Researcher: What surface does the binder cover on this peptidylprolyl isomerase from Aspergillaceae?

Modeller: A patch of strands and adjoining loops, mixing aromatic and aliphatic side chains with charged ones and exposed backbone. Every structure and outcome here is computed, and none is measured.

Researcher: The target is: MGVTKQTISPGNGTDFPNPGSMCAIDYTGALYDPSRADNHFMGKEFDSSRSRGPLEVNIGIGKVIKGWDQGVLQMSLGERAILTISSDSAYGQRGFAGLIPAHSDLVFDCHLVSIDGKSI

The starting design, a 93-residue minibinder, is: DKYLKEFAREVREELRAKGEFSEEEIELTAEGIVAAVKAQKKKDEELFERAMEKLLEKYGGVSKERLVKALDAVSEIYGMPPFVIAYFIKKLQ

The two are predicted to dock like this:
């Protein structure tokens, strides 16, 4: 598995997404930086939902990178977790459009706000 | 920039190779992704909104459903950043 999840704040421990579930997720995504252990190894930020509100997307069916699909399926409703994602489970040797370099490991601070309309 | 232009070219090639999308669908999708990345780099969501409005007018025959299908096809190959999905979803709702 190319994603590691570290729970920051637990969810309800009973409601988990299934593949295809519509999830609402608040997140901040950054490049992995081994010198930033003080901030969950989050380096340069490249994306955040804070100006737009939670992203609503189907999880587990390939609409997002593999690390999100695998990582969010392990989160329960209301959980906030750090997902550390190897490049093979993200954008690989290609990177993304010059915004994310080739071979970049990523770190996402994620909050699973709702699953199929259900929230805490 | 050169990375964004190259990525757009690759998106067009991959969608064309699938053989299930019209040229309008391919162009709208590729140019929409370009607009999303430009807006993200400048932290200016309004930039995406203006660009996408013009693209939707230019390619007015492309349905929301077809655009989502094309974006999903791109994501299957490259993985789609959450911000791209967020920008497209907001405009298509």
């Amino acid at each position: 598995m190319g994603v590691t999840k570290q729970t920051i704040s637990p969810g309800n421990g009973t409601d988990f997404p299934n593949p295809g579930s519509m999830c609402a997720i608040d997140y901040t995504g950054a490049l992995y930086d081994p010198s930033r252990a003080d901030n969950h190894f989050m380096g340069k930020e490249f994306d955040s939902s804070r100006s737009r509100g939670p992203l609503e997307v189907n999880i587990g069916i390939g609409k997002v990178i593999k690390g999100w699909d695998q990582g969010v399926l392990q989160m329960s409703l209301g959980e906030r977790a750090i997902l550390t994602i190897s490049s093979d489970s993200a954008y690989g040797q290609r990177g993304f459009a010059g915004l994310i370099p080739a071979h970049s490991d990523l770190v996402f601070d994620c909050h699973l706000v709702s699953i199929d309309g259900k929230s805490i | 920039d050169k990375y964004l232009k190259e990525f757009a070219r690759e998106v067009r090639e991959e969608l064309r190779a699938k053989g299930e999308f019209s040229e309008e669908e391919i162009e709208l999708t590729a140019e929409g992704i370009v607009a999303a990345v430009k807006a993200q780099k400048k932290k200016d969501e309004e930039l995406f909104e203006r660009a996408m409005e013009k693209l939707l007018e230019k390619y007015g025959g492309v349905s929301k459903e077809r655009l989502v299908k094309a974006l999903d096809a791109v994501s299957e190959i490259y993985g789609m950043p959450p911000f791209v999905i967020a920008y497209f979803i907001k405009k298509l709702q």

What about E45L with M80F?

Modeller: The binder's Glu45 grazes target Ser51 and Arg52, and its loop residue Met80 rests on target Phe96. The modelled interaction gets weaker. Leu45 makes no lasting contact. Phe80 keeps Phe96 and hydrogen-bonds to target Tyr91 through its backbone, but packing on target Lys63 is lost elsewhere. Either mutation could be responsible.

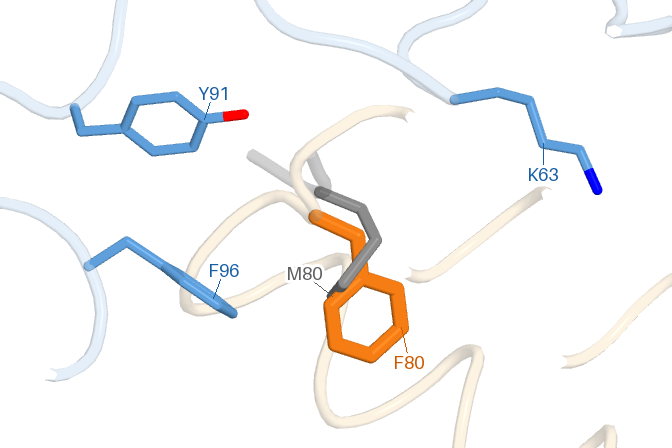
M80F beside target Lys63, Tyr91 and Phe96, with the old side chain gray, the new one orange and target residues blue. These views use one predicted model apiece and draw its polar contacts as dashes; some don't hold up in repeat predictions, and the text doesn't count them.

Researcher: And V84A with I85V, in helix 5?

Modeller: Val84 lies against target Phe96, and Ile85 against target Leu55 and Val57. This variant is expected to be a much weaker binder. Neither replacement holds a steady contact, probably because the shorter side chains cannot reach those hydrophobic partners.

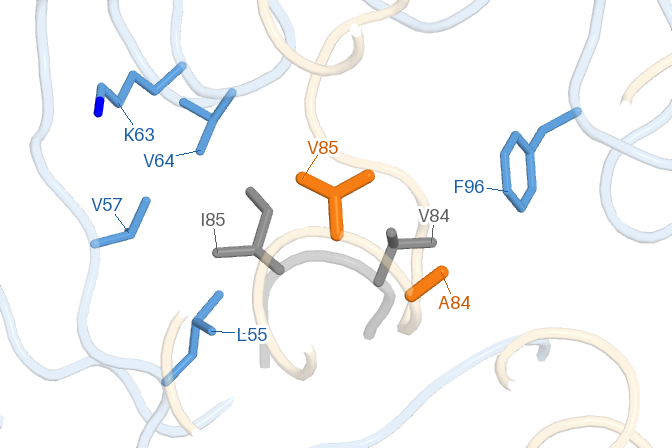
V84A and I85V near target Leu55, Val57 and Phe96.

Researcher: What does A86K do?

Modeller: Ala86, also in helix 5, sits against target Arg52. The mutation is expected to hurt badly. Lys86 gains a salt bridge to target Asp47 and a hydrogen bond to the Ser48 backbone, while binder Glu10 loses its bridge to target Arg94. A long, positive side chain may sit poorly beside Arg52, though the contacts alone don't explain so large a drop.

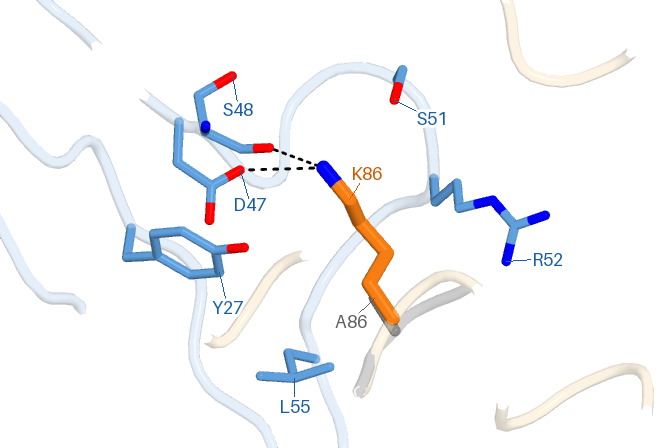
A86K with target Asp47, Ser48 and Arg52.

Researcher: How about S75I?

Modeller: Ser75, in helix 4, touches target Lys63 and hydrogen-bonds to the backbone of Gly62 and Lys63. The modelled interaction hardly changes, so the starting design remains the incumbent. Ile75 lacks the hydroxyl for those bonds but still leans on Lys63, suggesting they are dispensable.

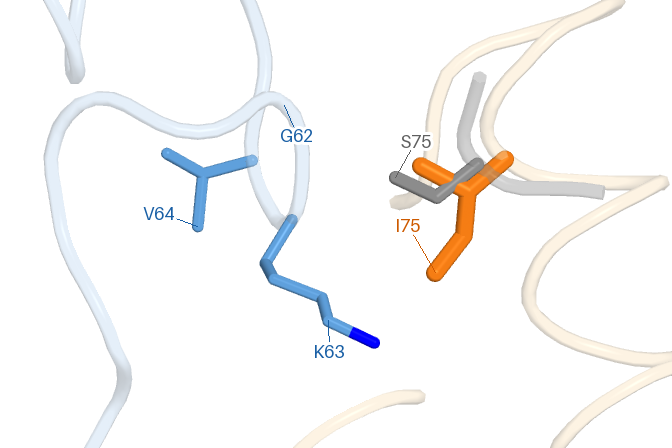
S75I beside target Gly62, Lys63 and Val64.

Researcher: Suppose S75I comes with F83Y.

Modeller: Ser75 has those same contacts. Phe83, in helix 5, lies against target Asp47 and Leu99, its backbone bonding to Asp47. Together they make the modelled interaction far weaker. Tyr83 keeps the same partners, but since S75I alone is neutral, suspicion falls on the added hydroxyl, which may be crowded or costly to bury.

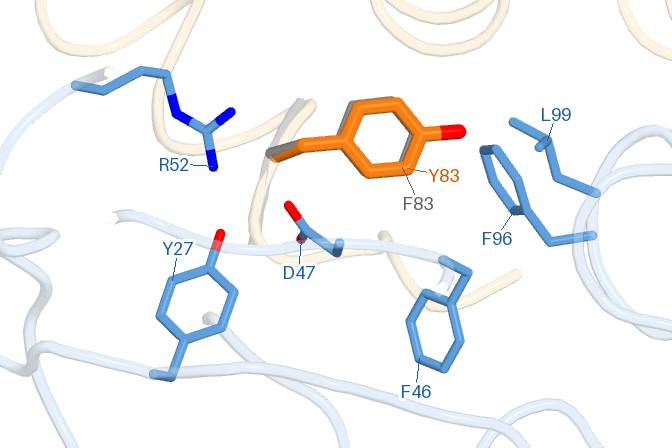
F83Y among target Tyr27, Asp47 and Leu99.

Researcher: What happens with E45G and P82R?

Modeller: Glu45 only skims target Ser51 and Arg52, while Pro82, in helix 5, nestles against target Tyr27 and Trp68. A far weaker binder is expected, and the prediction finds no reliable placement for it. A bulky charge may not fit that aromatic site, or glycine may loosen the binder's helix 3.

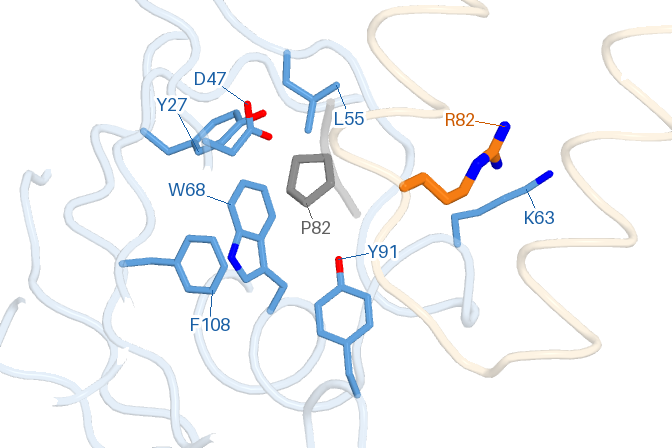
P82R with target Tyr27 and Trp68.

Researcher: And F7L with P82F?

Modeller: Phe7, in helix 1, covers target Phe96 and Ala97, and Pro82 meets target Tyr27 and Trp68. The pair is expected to hurt severely. Leu7 loses Ala97. Phe82 adds target Leu55, Val64 and Phe108, yet binder contacts with Arg94 and Gly62 disappear. The ring may wedge the surfaces apart, though F7L could also be to blame.

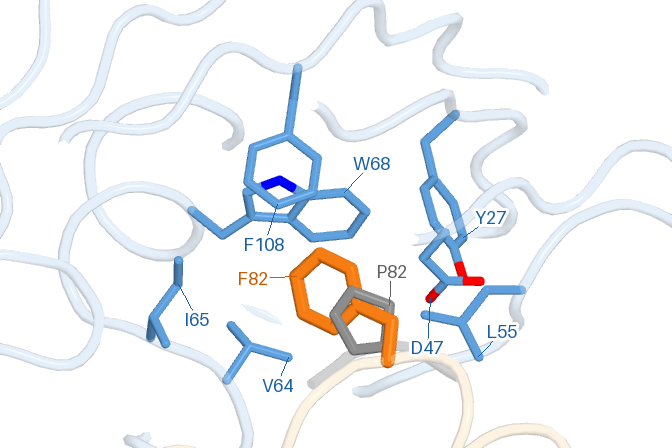
P82F among target Tyr27, Leu55, Val64, Trp68 and Phe108.

Researcher: What about K41R with M80L?

Modeller: Lys41, in helix 2, touches target Leu99, and Met80 touches target Phe96. Predicted binding stays about level, and neither mutation is kept. Arg41 trades Leu99 for a hydrogen bond to the target's Ala97 backbone, while Leu80 only brushes Phe96 and nearby residues. Gains and losses may cancel.

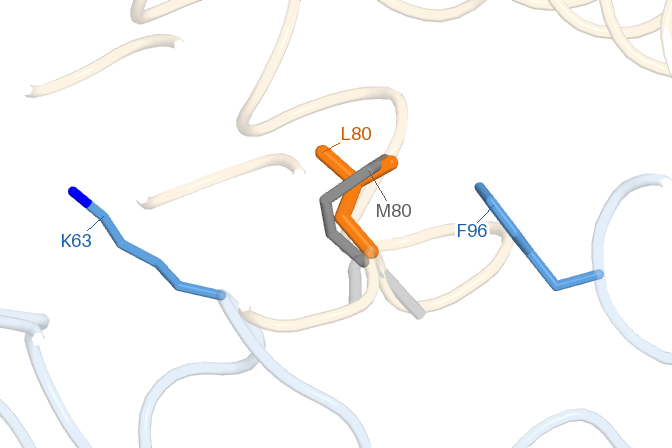
M80L near target Lys63 and Phe96.

Researcher: How does Q40H fare?

Modeller: Gln40, in helix 2, hydrogen-bonds to the backbone of target Phe46. The modelled interaction gets stronger, and this becomes the incumbent. His40 keeps the bond and also lies against target Asp47, so its ring probably adds packing without giving up the polar anchor.

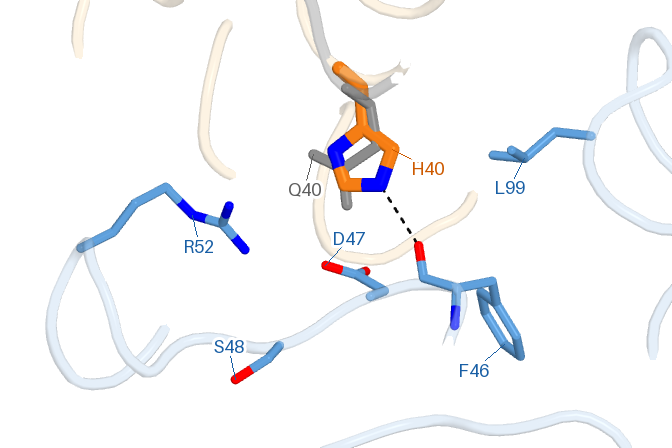
Q40H beside target Phe46 and Asp47.

Researcher: And M80L alone, on that incumbent?

Modeller: Here Met80 only grazes target Lys63, Val64, Ile65, Tyr91 and Phe96. The mutation is expected to help and is carried forward. Leu80 itself makes little contact, but binder Tyr3 gains target Ala97 and Val37 gains Phe96, while Ile85 loses its packing. Leucine may let the binder settle toward that target loop. The earlier neutral result could reflect K41R or the absence of His40.

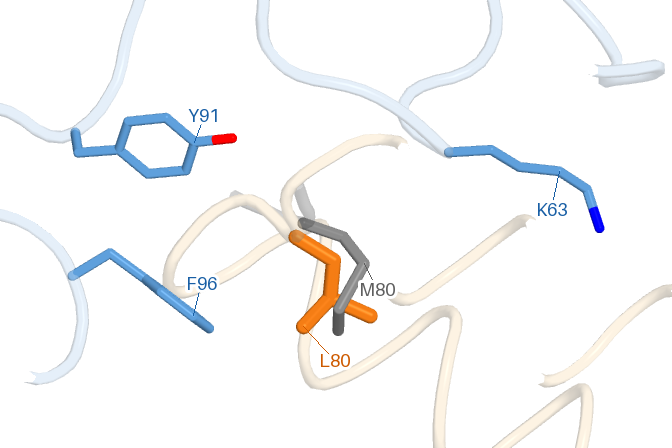
M80L with target Lys63, Tyr91 and Phe96.

Researcher: What does E76A do?

Modeller: Glu76, in helix 4, just reaches target Gly62. No real change in binding is expected, and the incumbent stays. Ala76 is equally peripheral, so the charge seems to matter little.

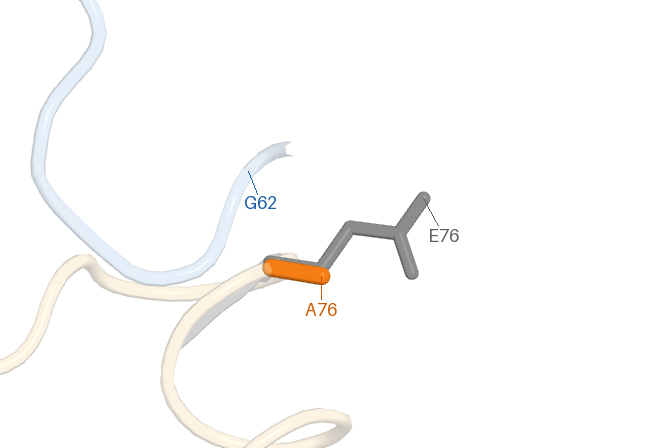
E76A near target Gly62.

Researcher: And P82G?

Modeller: Pro82 still rests on target Tyr27 and Trp68. The modelled interaction is about as strong as before, so proline stays. Gly82 gives up that packing but hydrogen-bonds to target Asp47, plausibly using the backbone NH that proline lacks. It looks like an even trade.

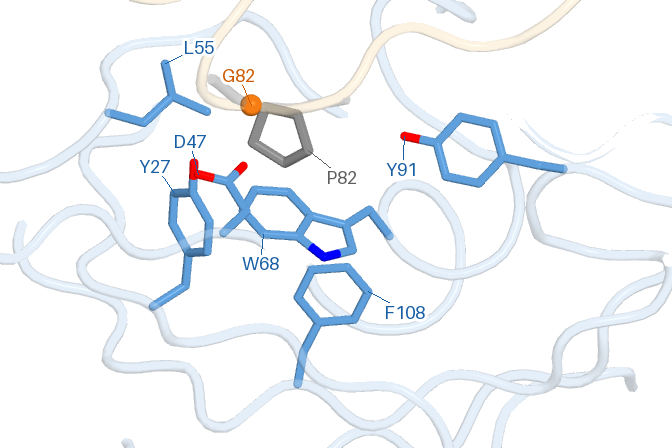
P82G with target Tyr27, Asp47 and Trp68.

Researcher: How about G79R?

Modeller: Gly79, in the loop before helix 5, lightly touches target Ile65, Tyr91 and Phe96. This is expected to be a weaker binder. Arg79 bonds to the backbone of target Gly62 and Val64 and lies along Ile65, but binder Asp72 and Ser75 lose contacts with target Lys63. Arginine may displace them, or the loop may need glycine's flexibility.

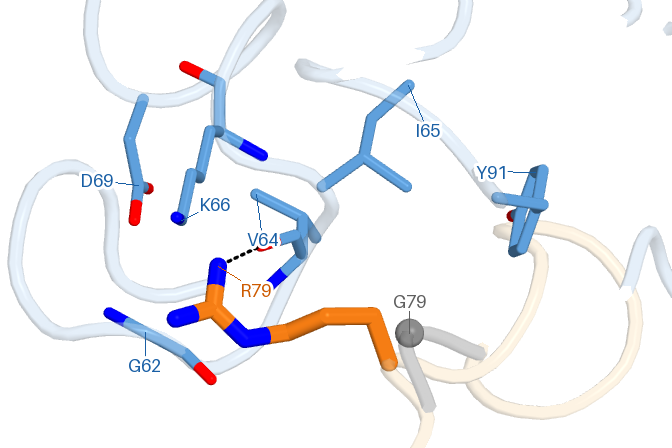
G79R beside target Gly62, Val64 and Ile65.

Researcher: What about Y3E?

Modeller: Tyr3, in helix 1, lies on target Ala97 and Gly98. The mutation is expected neither to help nor to hurt, and is not kept. Glu3 touches the same residues and bonds to the Gly98 backbone, so a ring seems unnecessary here.

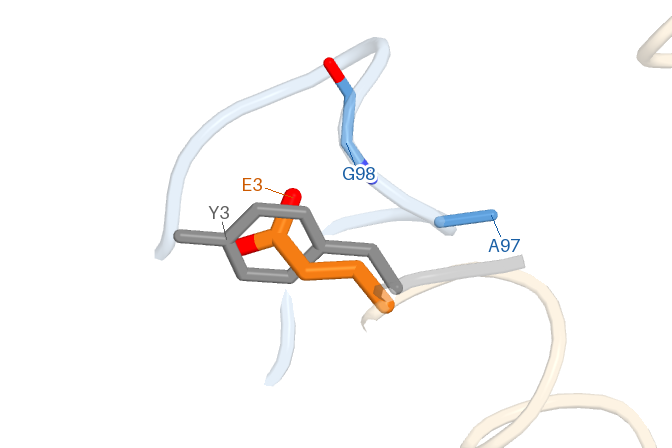
Y3E with target Ala97 and Gly98.

Researcher: Suppose Y78R accompanies P82G.

Modeller: Tyr78, in helix 4, leans on target Arg94, and Pro82 on target Tyr27 and Trp68. The modelled interaction strengthens, and both mutations join the incumbent. Gly82 again bonds to target Asp47. Arg78 lies against Arg94 despite their like charges, while binder Glu10 packs on Arg94 and Glu14 forms a salt bridge with it, perhaps offsetting the repulsion. P82G alone is neutral, which points to Y78R or to the combination.

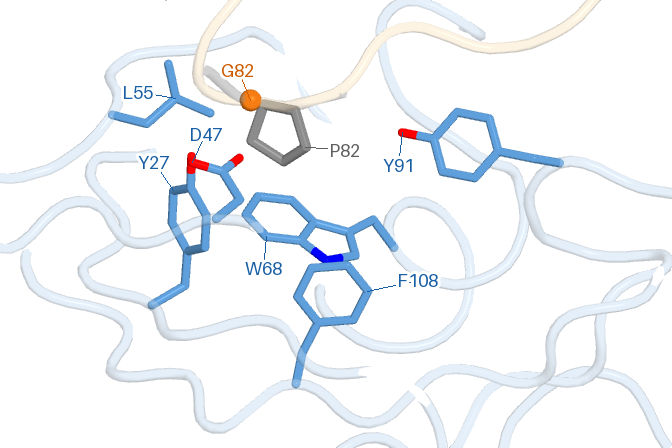
P82G among target Tyr27, Asp47 and Trp68.

Researcher: And L4F?

Modeller: Leu4, in helix 1, makes only glancing contact with target Ala97. The expected result is a much weaker binder. Phe4 adds nothing at the interface, while binder Val37, Asp72 and Val84 lose packing on target Ala97, Lys63 and Phe96, respectively. The larger ring may disturb how the binder's own helices fit together.

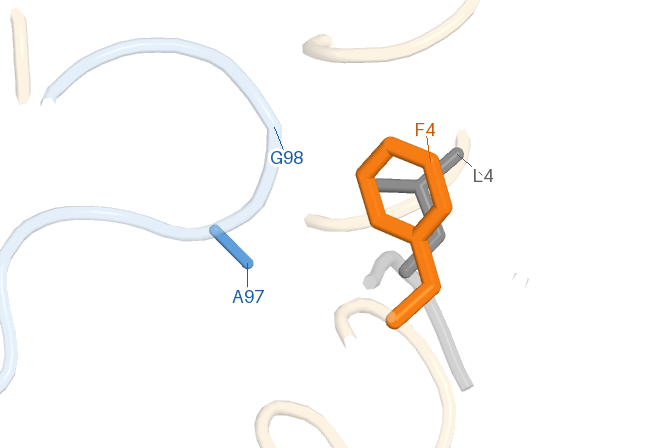
L4F near target Ala97 and Gly98.

Researcher: Which design comes out best overall?

Modeller: The one carrying Q40H, Y78R, M80L and P82G. It has a confidently modelled interface and is expected to be a far stronger binder than the starting design.

Its sequence is: DKYLKEFAREVREELRAKGEFSEEEIELTAEGIVAAVKAHKKKDEELFERAMEKLLEKYGGVSKERLVKALDAVSEIRGLPGFVIAYFIKKLQ

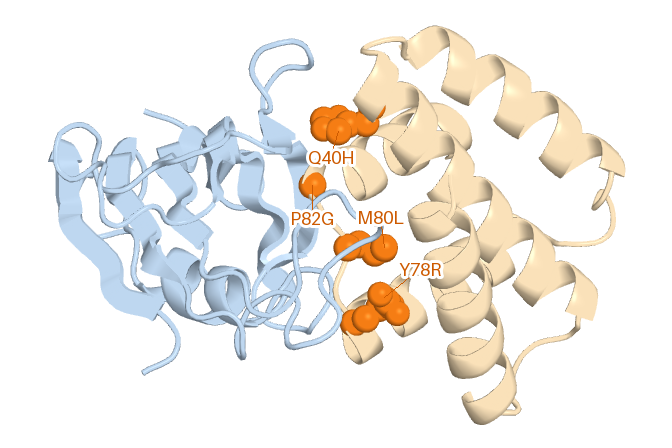
The whole final complex, with the target pale blue, the binder pale orange and side chains that differ from the start as orange spheres.

Researcher: So what does this target want from a binder?

Modeller: The predictions favor hydrophobic cover for target Phe96, supplied by binder Phe7, Val37, Leu80, Pro81 and Val84. In helix 5, they favor glycine or proline at 82, phenylalanine at 83 against target Asp47 and Leu99, isoleucine at 85 against Leu55, and a small alanine at 86 against Arg52. Among polar contacts, they favor binder His40 at the target's Phe46 backbone, and Arg78 with nearby glutamates around target Arg94. Binder positions 3, 75 and 76 tolerate the substitutions tried.

They disfavor phenylalanine at 4, arginine at 79 and lysine at 86. On the evidence of paired mutations, they also argue against bulk at 82, tyrosine at 83 and shortening 84 and 85 together. Extra contacts from one side chain can cost the binder its fit elsewhere.